Substitutions in an antibody Fv against a Robertkochia DUF2007 protein

The target was a DUF2007 domain-containing protein from Robertkochia, possibly a single domain of it: MSEASYEHLFTGSEVKVILLKEHLKKFDIIPVTRNESESGRVAGFAPAVFNQIQVFVHKDELEKSRAVLENLQHELDNLPQE

The starting Fv, numbered sequentially along each chain: VH: QVQLKQSDAELVKPGASVKISCKASGYSFTYYQIHWVKQKPEQGLDWIGYIWAGAGLIKYNEKFKDKVTLTADKSSSTASMHLNSLTSEDSAVYFCKRDGQENSYWGQGTTLTVSS VL: DILMTQSHKFMSTSVGDRVSITCKASQDVRNRLAWYQQKPGRSPKVLIYSGTSRATGVPDRFTGSGSGTDFTLTISNVQSEDLTDYFCQQRYSLPFTFGVGTKLELK

Predicted starting complex, target first:
């Protein structure tokens, strides 16, 4: 499938993205992820945007993926903010 | 079109068990959590727990953990709550609701009366 | 458990007035706060979710405000059908907890 068929679902820390992907997998939804922190990295320092990950799903799965995300919100809220 | 239809009111004796059902229609049942709420007349609401059929997850409020068992049947899109060892403290209206951002969909409620 | 406090069990008002109902959380619940309306013998109906967002079909006269621990539901231009019960719920941490409610009555 082409990347033009994928839409943004969520951006968050690595820990939050792992939890989200774990739940999406239970519904047979396998997202594509992109790590934003590499674009902002500075040599010799901890990345300012470390752990920022974008999550994308196929447009045909977007509504269902949003339902999963909505129902996961309280668990995401109780994870580290990164 | 989203509807949650609950089973009819129940009148039961102390010590018995009861099952309250919640049949969902108009949406993808397994993708949303079904939450259960207890409301005593003229009193506050207590969150009982949820079942998330598609994720295979169940969570209970510790207050109800030994009283309540939540189940779901994916093929009939029905969530059920089993209450055991009934006492007068269990007399209440019980609601199911589909969880989500707007939280807009509640069942009509099932009145349980526990009476000797 | 997070305690949700509505300081007034009853509030008196008149049709056309502006009234504010408050809800305080015992700890920070971010914006994870909902307001419900419940008429006698009916299921609760969500008015406000995420602290400030109006649910679909809810009139503009209902406004939610606040975040963290202090939340307010404001009803402008009160209508006769608004004279009923209102309660808040935090949806930040399990177990989700409700305020005991505020009954809005005719003065």
């Amino acid at each position: 499938m082409s990347e033009a068929s994928y839409e943004h679902l969520f951006t968050g820390s690595e820990v939050k993205v792992i939890l989200l992907k774990e739940h999406l997998k239970k519904f047979d939804i396998i997202p594509v992820t992109r790590n934003e922190s590499e674009s902002g990295r500075v040599a010799g320092f901890a990345p300012a945007v470390f752990n920022q990950i974008q999550v994308f799903v196929h447009k045909d799965e977007l509504e269902k993926s949003r339902a999963v995300l909505e129902n996961l919100q309280h668990e995401l809220d109780n994870l580290p903010q990164e | 079109q989203v509807q949650l239809k609950q089973s009819d009111a129940e009148l039961v004796k102390p010590g018995a068990s009861v099952k309250i059902s919640c049949k969902a229609s108009g949406y993808s049942f397994t993708y949303y959590q079904i939450h259960w709420v207890k409301q005593k007349p003229e009193q506050g609401l207590d969150w009982i727990g949820y079942i998330w059929a598609g994720a295979g997850l169940i969570k209970y409020n510790e207050k109800f953990k030994d009283k309540v068992t939540l189940t779901a049947d994916k093929s009939s899109s029905t969530a059920s709550m089993h209450l055991n060892s009934l006492t007068s403290e269990d007399s209440a209206v019980y609601f199911c609701k589909r969880d989500g951002q707007e939280n807009s969909y509640w069942g009509q409620g099932t009145t349980l009366t526990v009476s000797s | 458990d997070i305690l949700m406090t509505q300081s007034h069990k009853f509030m008196s008002t008149s049709v056309g007035d502006r009234v504010s109902i408050t809800c305080k959380a015992s700890q920070d619940v971010r914006n994870r706060l909902a307001w419900y309306q419940q008429k006698p013998g009916r299921s609760p109906k969500v008015l406000i979710y995420s602290g400030t967002s109006r649910a679909t079909g809810v009139p503009d006269r209902f406004t939610g405000s606040g975040s963290g621990t202090d939340f307010t539901l404001t009803i402008s231009n009160v209508q006769s059908e608004d004279l009923t019960d209102y309660f808040c719920q935090q949806r930040y941490s399990l177990p989700f907890t409700f305020g005991v409610g505020t009954k809005l009555e005719l003065k």

Nothing was measured here; all structures and outcomes are computed predictions.

Step 1. Heavy W52L replaced a CDR-H2 tryptophan that lay against target His23, Phe27, Val68, Asn71 and Leu72. The substitution sharply reduced predicted affinity, so the starting design remained the baseline. No reliable pose emerged. Leucine is hydrophobic too, but was probably too small to cover that patch.

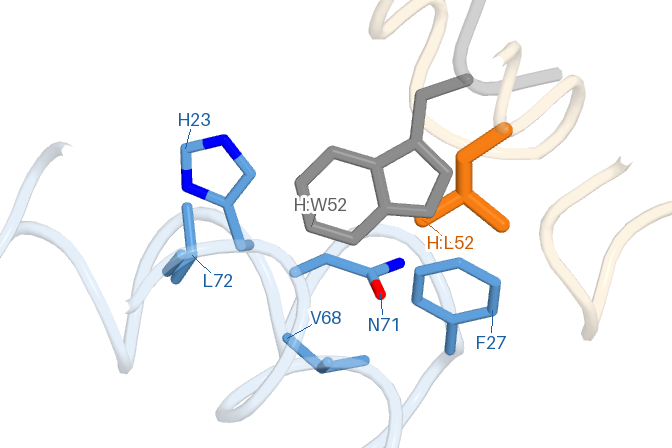
Heavy W52L by target His23, Phe27, Val68, Asn71 and Leu72, with the old side chain gray, the new one orange and target residues blue. Dashes in these pictures mark polar contacts in a single prediction; the description keeps to bonds found in a majority of the models.

Step 2. Heavy T30K changed a CDR-H1 residue that only grazed target Phe27. Predicted binding came out tighter, and this became the baseline. Lysine made the same marginal contact, so the contacts don't explain the gain.

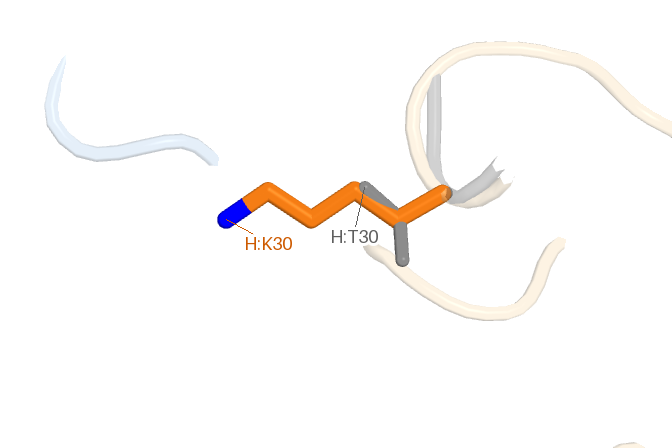
Heavy T30K, with no target residue close enough to draw.

Step 3. Heavy Q101I and light Y92F came together. Heavy Gln101, in CDR-H3, had a backbone hydrogen bond to target Glu70. Light Tyr92, in CDR-L3, rested on target Asp77 and Asn78, its backbone bonding to the latter. The variant was predicted to be the stronger binder and became the baseline. Isoleucine packed against Glu70 without the bond, while phenylalanine kept tyrosine's contacts. Light Arg30 gained a salt bridge to target Asp77 and a hydrogen bond to its backbone. This step alone couldn't apportion the credit.

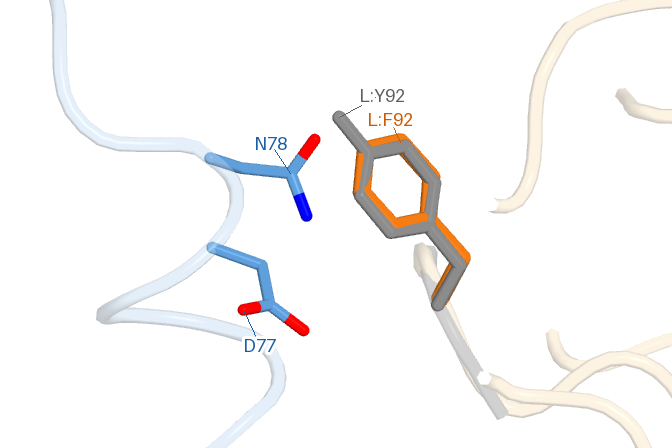
Light Y92F beside target Asp77 and Asn78.

Step 4. Heavy W52E put an acid in place of the tryptophan covering the patch around target Phe27. The substitution greatly weakened modelled affinity and was dropped. There was no trustworthy pose, but a carboxylate is costly to strip of water and would likely suit this largely nonpolar surface poorly.

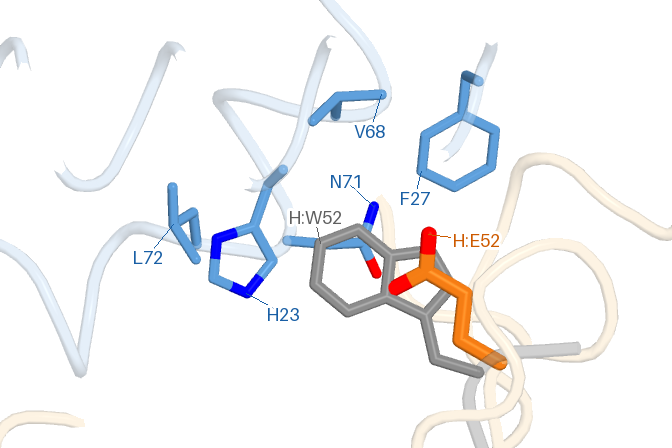
Heavy W52E laid onto the earlier design's pose, with target His23, Phe27, Val68, Asn71 and Leu72.

Step 5. Heavy W52N swapped the same ring, which spanned target His23 to Leu72, for a small neutral amide. Binding was expected to be far looser, and the baseline stood. Asparagine just brushed target Phe27 and Asn71, though the heavy Tyr31 backbone gained a bond to Asn71. Lost coverage seemed enough to hurt, even without a charge.

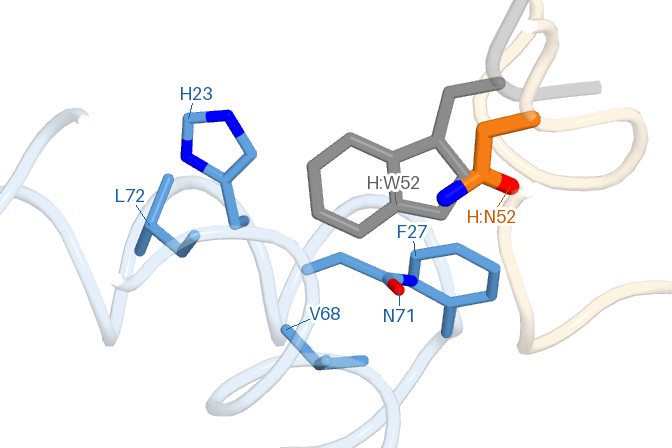
Heavy W52N near target His23, Phe27, Val68, Asn71 and Leu72.

Step 6. Heavy K30F replaced the lysine that skimmed target Phe27. The variant was computed to be the weaker binder and wasn't kept. Phenylalanine did pack against Phe27, so added contact was no guarantee of improvement. Perhaps a rigid ring fitted awkwardly at this edge.

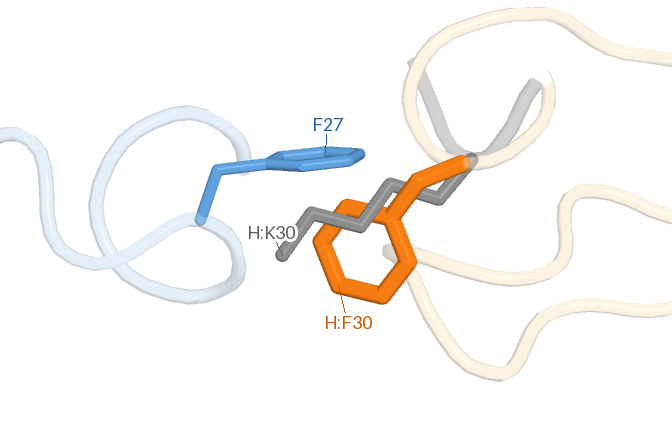
Heavy K30F beside target Phe27.

Step 7. Heavy K30L tried an aliphatic residue at that same light contact with target Phe27. The substitution was about neutral for predicted affinity, and lysine stayed. Leucine also hardly reached the target, and the tie suggested that positive charge wasn't essential here.

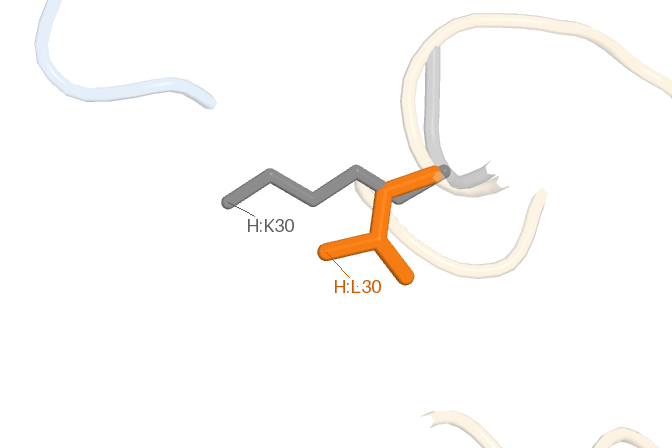
Heavy K30L, with no target residue within drawing range.

Step 8. Heavy Q33E altered a CDR-H1 glutamine that packed on target Asn71, hydrogen bonding both to that residue's backbone and through its own. Modelled binding was much looser, so glutamine stayed. Glutamate kept the packing but lost those bonds, while the heavy Tyr31 backbone picked one up to Asn71. Glutamate has nearly the same shape, so its charge and lack of an amide donor were the likely problems.

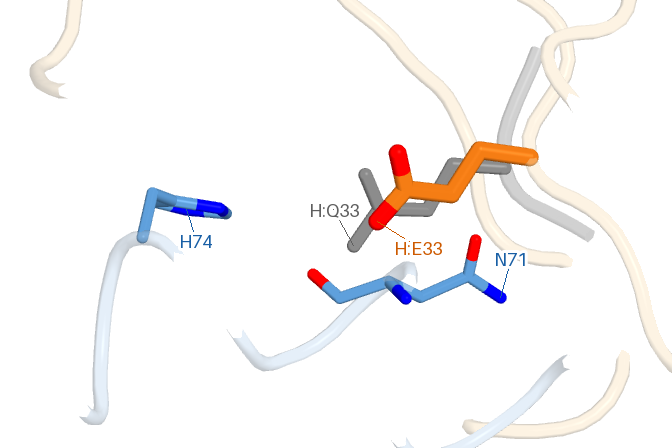
Heavy Q33E with target Asn71 and His74.

Step 9. Heavy Y50F was paired with light R32Y. Heavy Tyr50 had grazed target His74 and Glu75, while light Arg32, in CDR-L1, packed on target Gln73 and formed a salt bridge with Asp77. The variant was predicted to be by far the weaker binder and was discarded. Heavy Phe50 made no steady contact, and light Tyr32 packed on and hydrogen bonded to Asp77. Light Arg30 lost its bond to Asp77's backbone and light Phe92 its packing there, although new backbone bonds reached target Glu70 and His74. Losing the charge pair plausibly mattered, but neither substitution was tested alone.

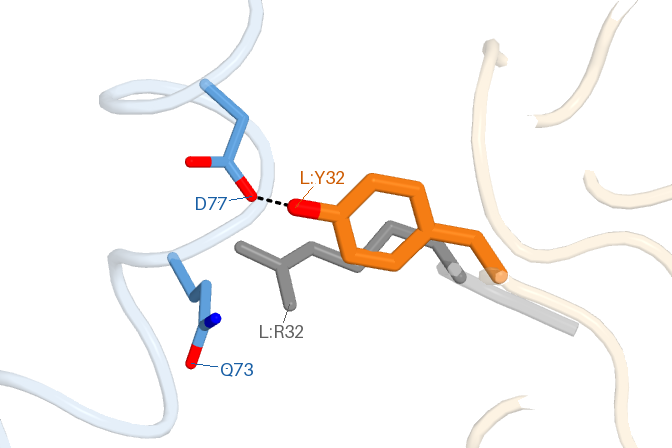
Light R32Y with target Gln73 and Asp77.

Step 10. Heavy Y32N and light R32S shortened the side chains that met target Ala67 and target Gln73 and Asp77, respectively. The pair reduced predicted affinity and was dropped. Heavy Asn32 only brushed target Ala67 and Asn71, and light Ser32 scarcely reached Asp77. Light Arg30's salt bridge and light Phe92's packing on Asp77 went too, though heavy Ile101 gained contact with Gln73. Either shortening could have been responsible.

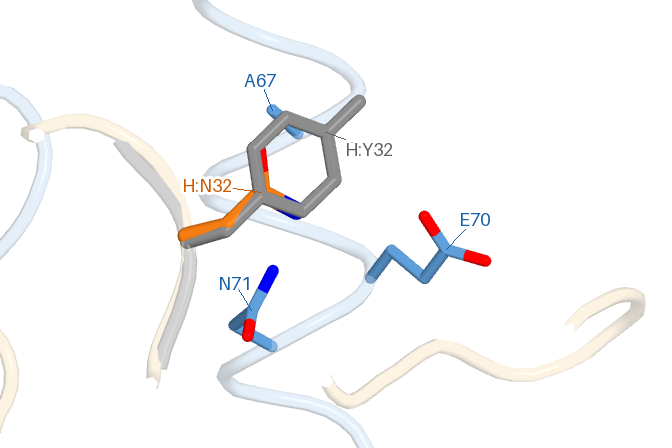
Heavy Y32N near target Ala67, Glu70 and Asn71.

Step 11. Heavy Y31W came with light R30K. Heavy Tyr31 lay on target Phe27 and Lys64, and light Arg30 held target Asp77 by a salt bridge and a bond to its backbone. Binding was computed to be looser, leaving the baseline unchanged. Tryptophan extended the packing to target Ile29 and Val68, but lysine had no lasting contact. Arginine's broad guanidinium may suit Asp77 better, though the tryptophan couldn't be cleared of blame.

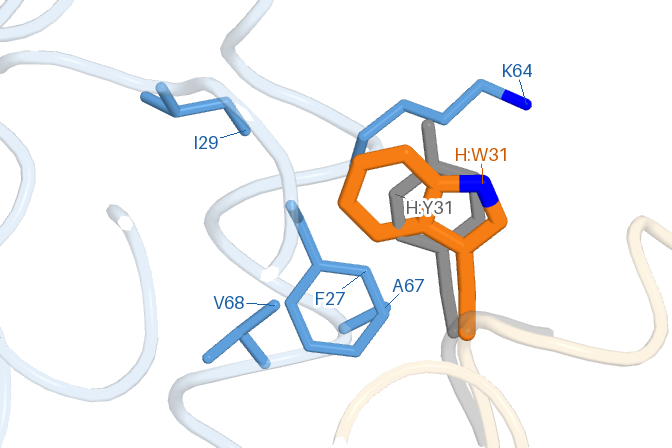
Heavy Y31W among target Phe27, Ile29, Lys64, Ala67 and Val68.

Step 12. Heavy G54D added a side chain where CDR-H2 passed lightly over target Lys26 and Phe27. The variant was modelled as a much weaker binder and was set aside. Aspartate pressed against Phe27 with no salt bridge to Lys26. Heavy Tyr50, Ala55 and Ile101 gained contacts with target His74, Lys26 and Arg66, respectively, while light Arg30 lost its bond to target Asp77's backbone. Crowding, or charge against an aromatic ring, may have shifted the fit.

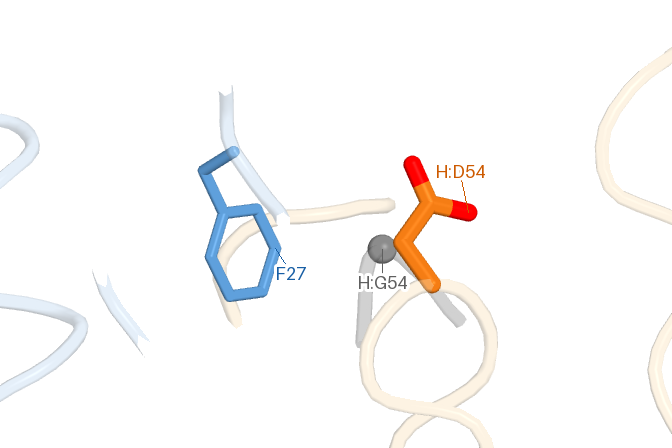
Heavy G54D beside target Phe27.

Step 13. Heavy W52F put a smaller aromatic on tryptophan's patch around target Phe27. The substitution cut predicted affinity sharply, and tryptophan stayed. Phenylalanine kept target Phe27 and Asn71 but lost His23, Val68 and Leu72. New hydrogen bonds reached target Lys26, Glu70 and Glu75, and light Arg30's bond to the Asp77 backbone disappeared. Aromaticity alone apparently couldn't replace the indole's breadth.

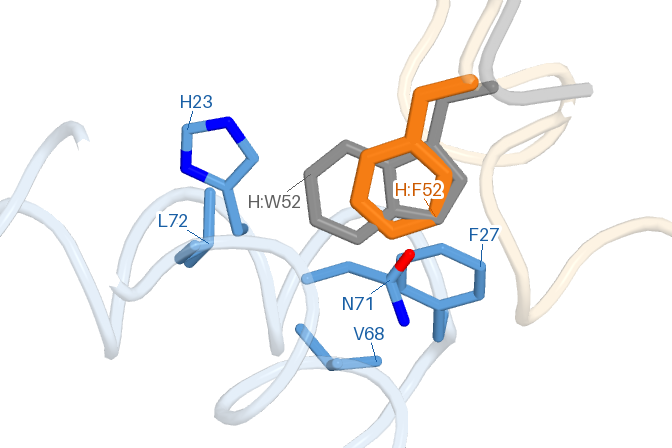
Heavy W52F with target His23, Phe27, Val68, Asn71 and Leu72.

Step 14. Light F92Y restored the original tyrosine where phenylalanine lay on target Asp77 and Asn78. Expected binding was on par with the baseline, which kept phenylalanine. Tyrosine retained the Asp77 packing and the backbone bond to Asn78, though not the packing there, and the heavy Ile101 backbone bonded to target Glu70. The hydroxyl seemed to matter little, pointing to heavy Q101I as the source of step 3's gain.

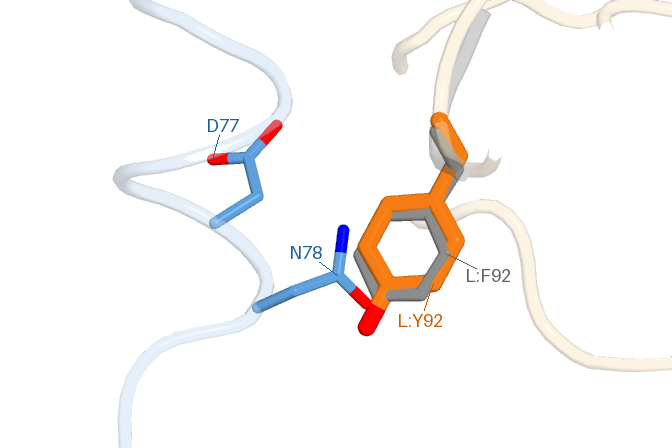
Light F92Y beside target Asp77 and Asn78.

Step 15. Heavy D99H replaced a CDR-H3 aspartate that only just met target Asn71. The variant was predicted to be the stronger binder and became the baseline. Histidine packed on Asn71, while heavy Ile101 gained a backbone bond to target Glu70 and contact with Gln73. The ring probably filled the space better, and removing an acid near Glu70 may have helped.

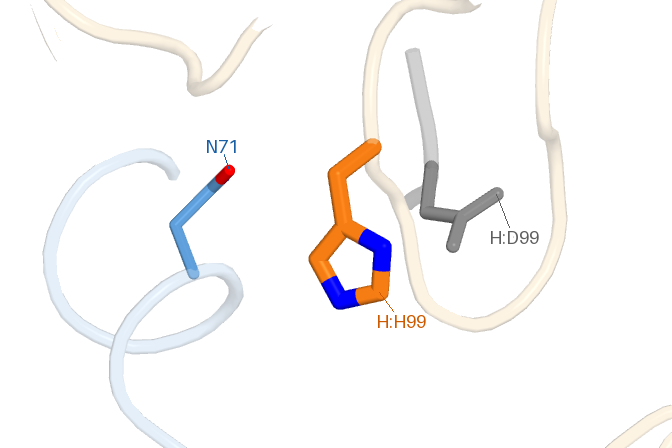
Heavy D99H beside target Asn71.

Step 16. Heavy G54S placed a small neutral side chain on the glycine skirting target Lys26 and Phe27. The substitution lowered computed affinity and wasn't kept. Serine contacted Phe27, as aspartate had, at a smaller penalty. Charge thus seemed only part of the story; the loop may need glycine's small size or backbone freedom.

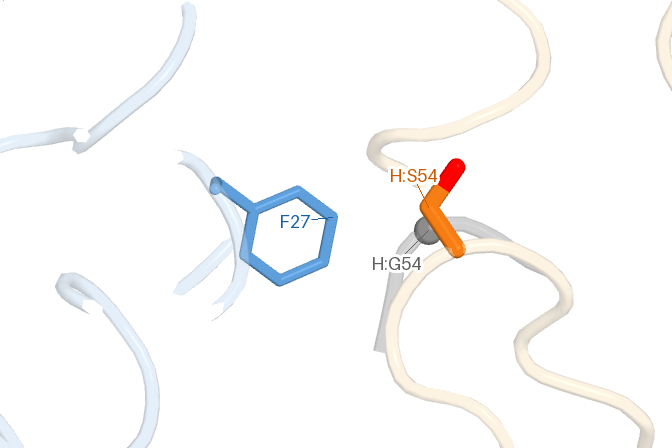
Heavy G54S beside target Phe27.

Step 17. Heavy Y31R replaced the ring resting on target Phe27 and Lys64. Predicted binding was looser, and tyrosine stayed. Arginine packed on target Lys64 and Ala67 but left Phe27, while the heavy Ala55 backbone bonded to target Lys26. Trading aromatic packing for a positive charge beside a lysine was the likely cost.

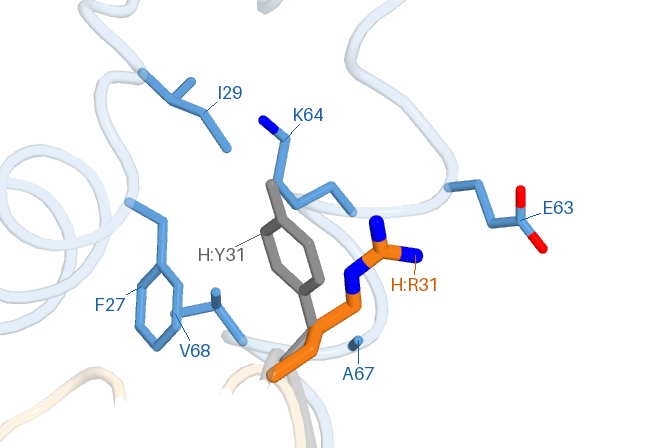
Heavy Y31R among target Phe27, Ile29, Glu63, Lys64, Ala67 and Val68.

The best design came from step 15 and carried heavy T30K, D99H and Q101I with light Y92F. It had a confidently modelled interface and was predicted to bind far better than the start: VH: QVQLKQSDAELVKPGASVKISCKASGYSFKYYQIHWVKQKPEQGLDWIGYIWAGAGLIKYNEKFKDKVTLTADKSSSTASMHLNSLTSEDSAVYFCKRHGIENSYWGQGTTLTVSS VL: DILMTQSHKFMSTSVGDRVSITCKASQDVRNRLAWYQQKPGRSPKVLIYSGTSRATGVPDRFTGSGSGTDFTLTISNVQSEDLTDYFCQQRFSLPFTFGVGTKLELK

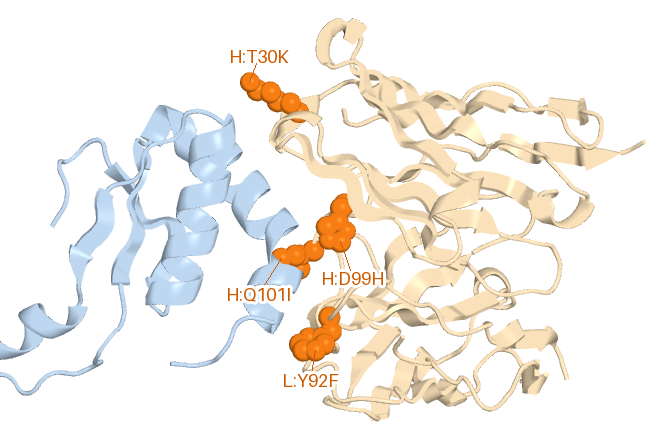
The final complex, with the target pale blue, the binder pale orange and side chains that differ from the start as orange spheres.

Against this target, the predictions favor tryptophan at heavy 52 to cover target His23, Phe27, Val68, Asn71 and Leu72, with tyrosine at heavy 31 on Phe27 and Lys64. Target Asn71 is best served by a hydrogen-bonding glutamine at heavy 33 and histidine at heavy 99, and the neighboring Glu70 and Gln73 by isoleucine at heavy 101.

Arginines at light 30 and 32 appear to suit target Asp77, and tyrosine at heavy 32 suits Ala67, though these were only changed in pairs. Light Leu94 and Phe96 cover target His74 but went untested. Light 92 accepts phenylalanine or tyrosine, and heavy 30 lysine or leucine. The predictions argue against smaller residues at heavy 52, acids at heavy 33 or 99, phenylalanine at heavy 30, arginine at heavy 31, and giving up the glycine at heavy 54.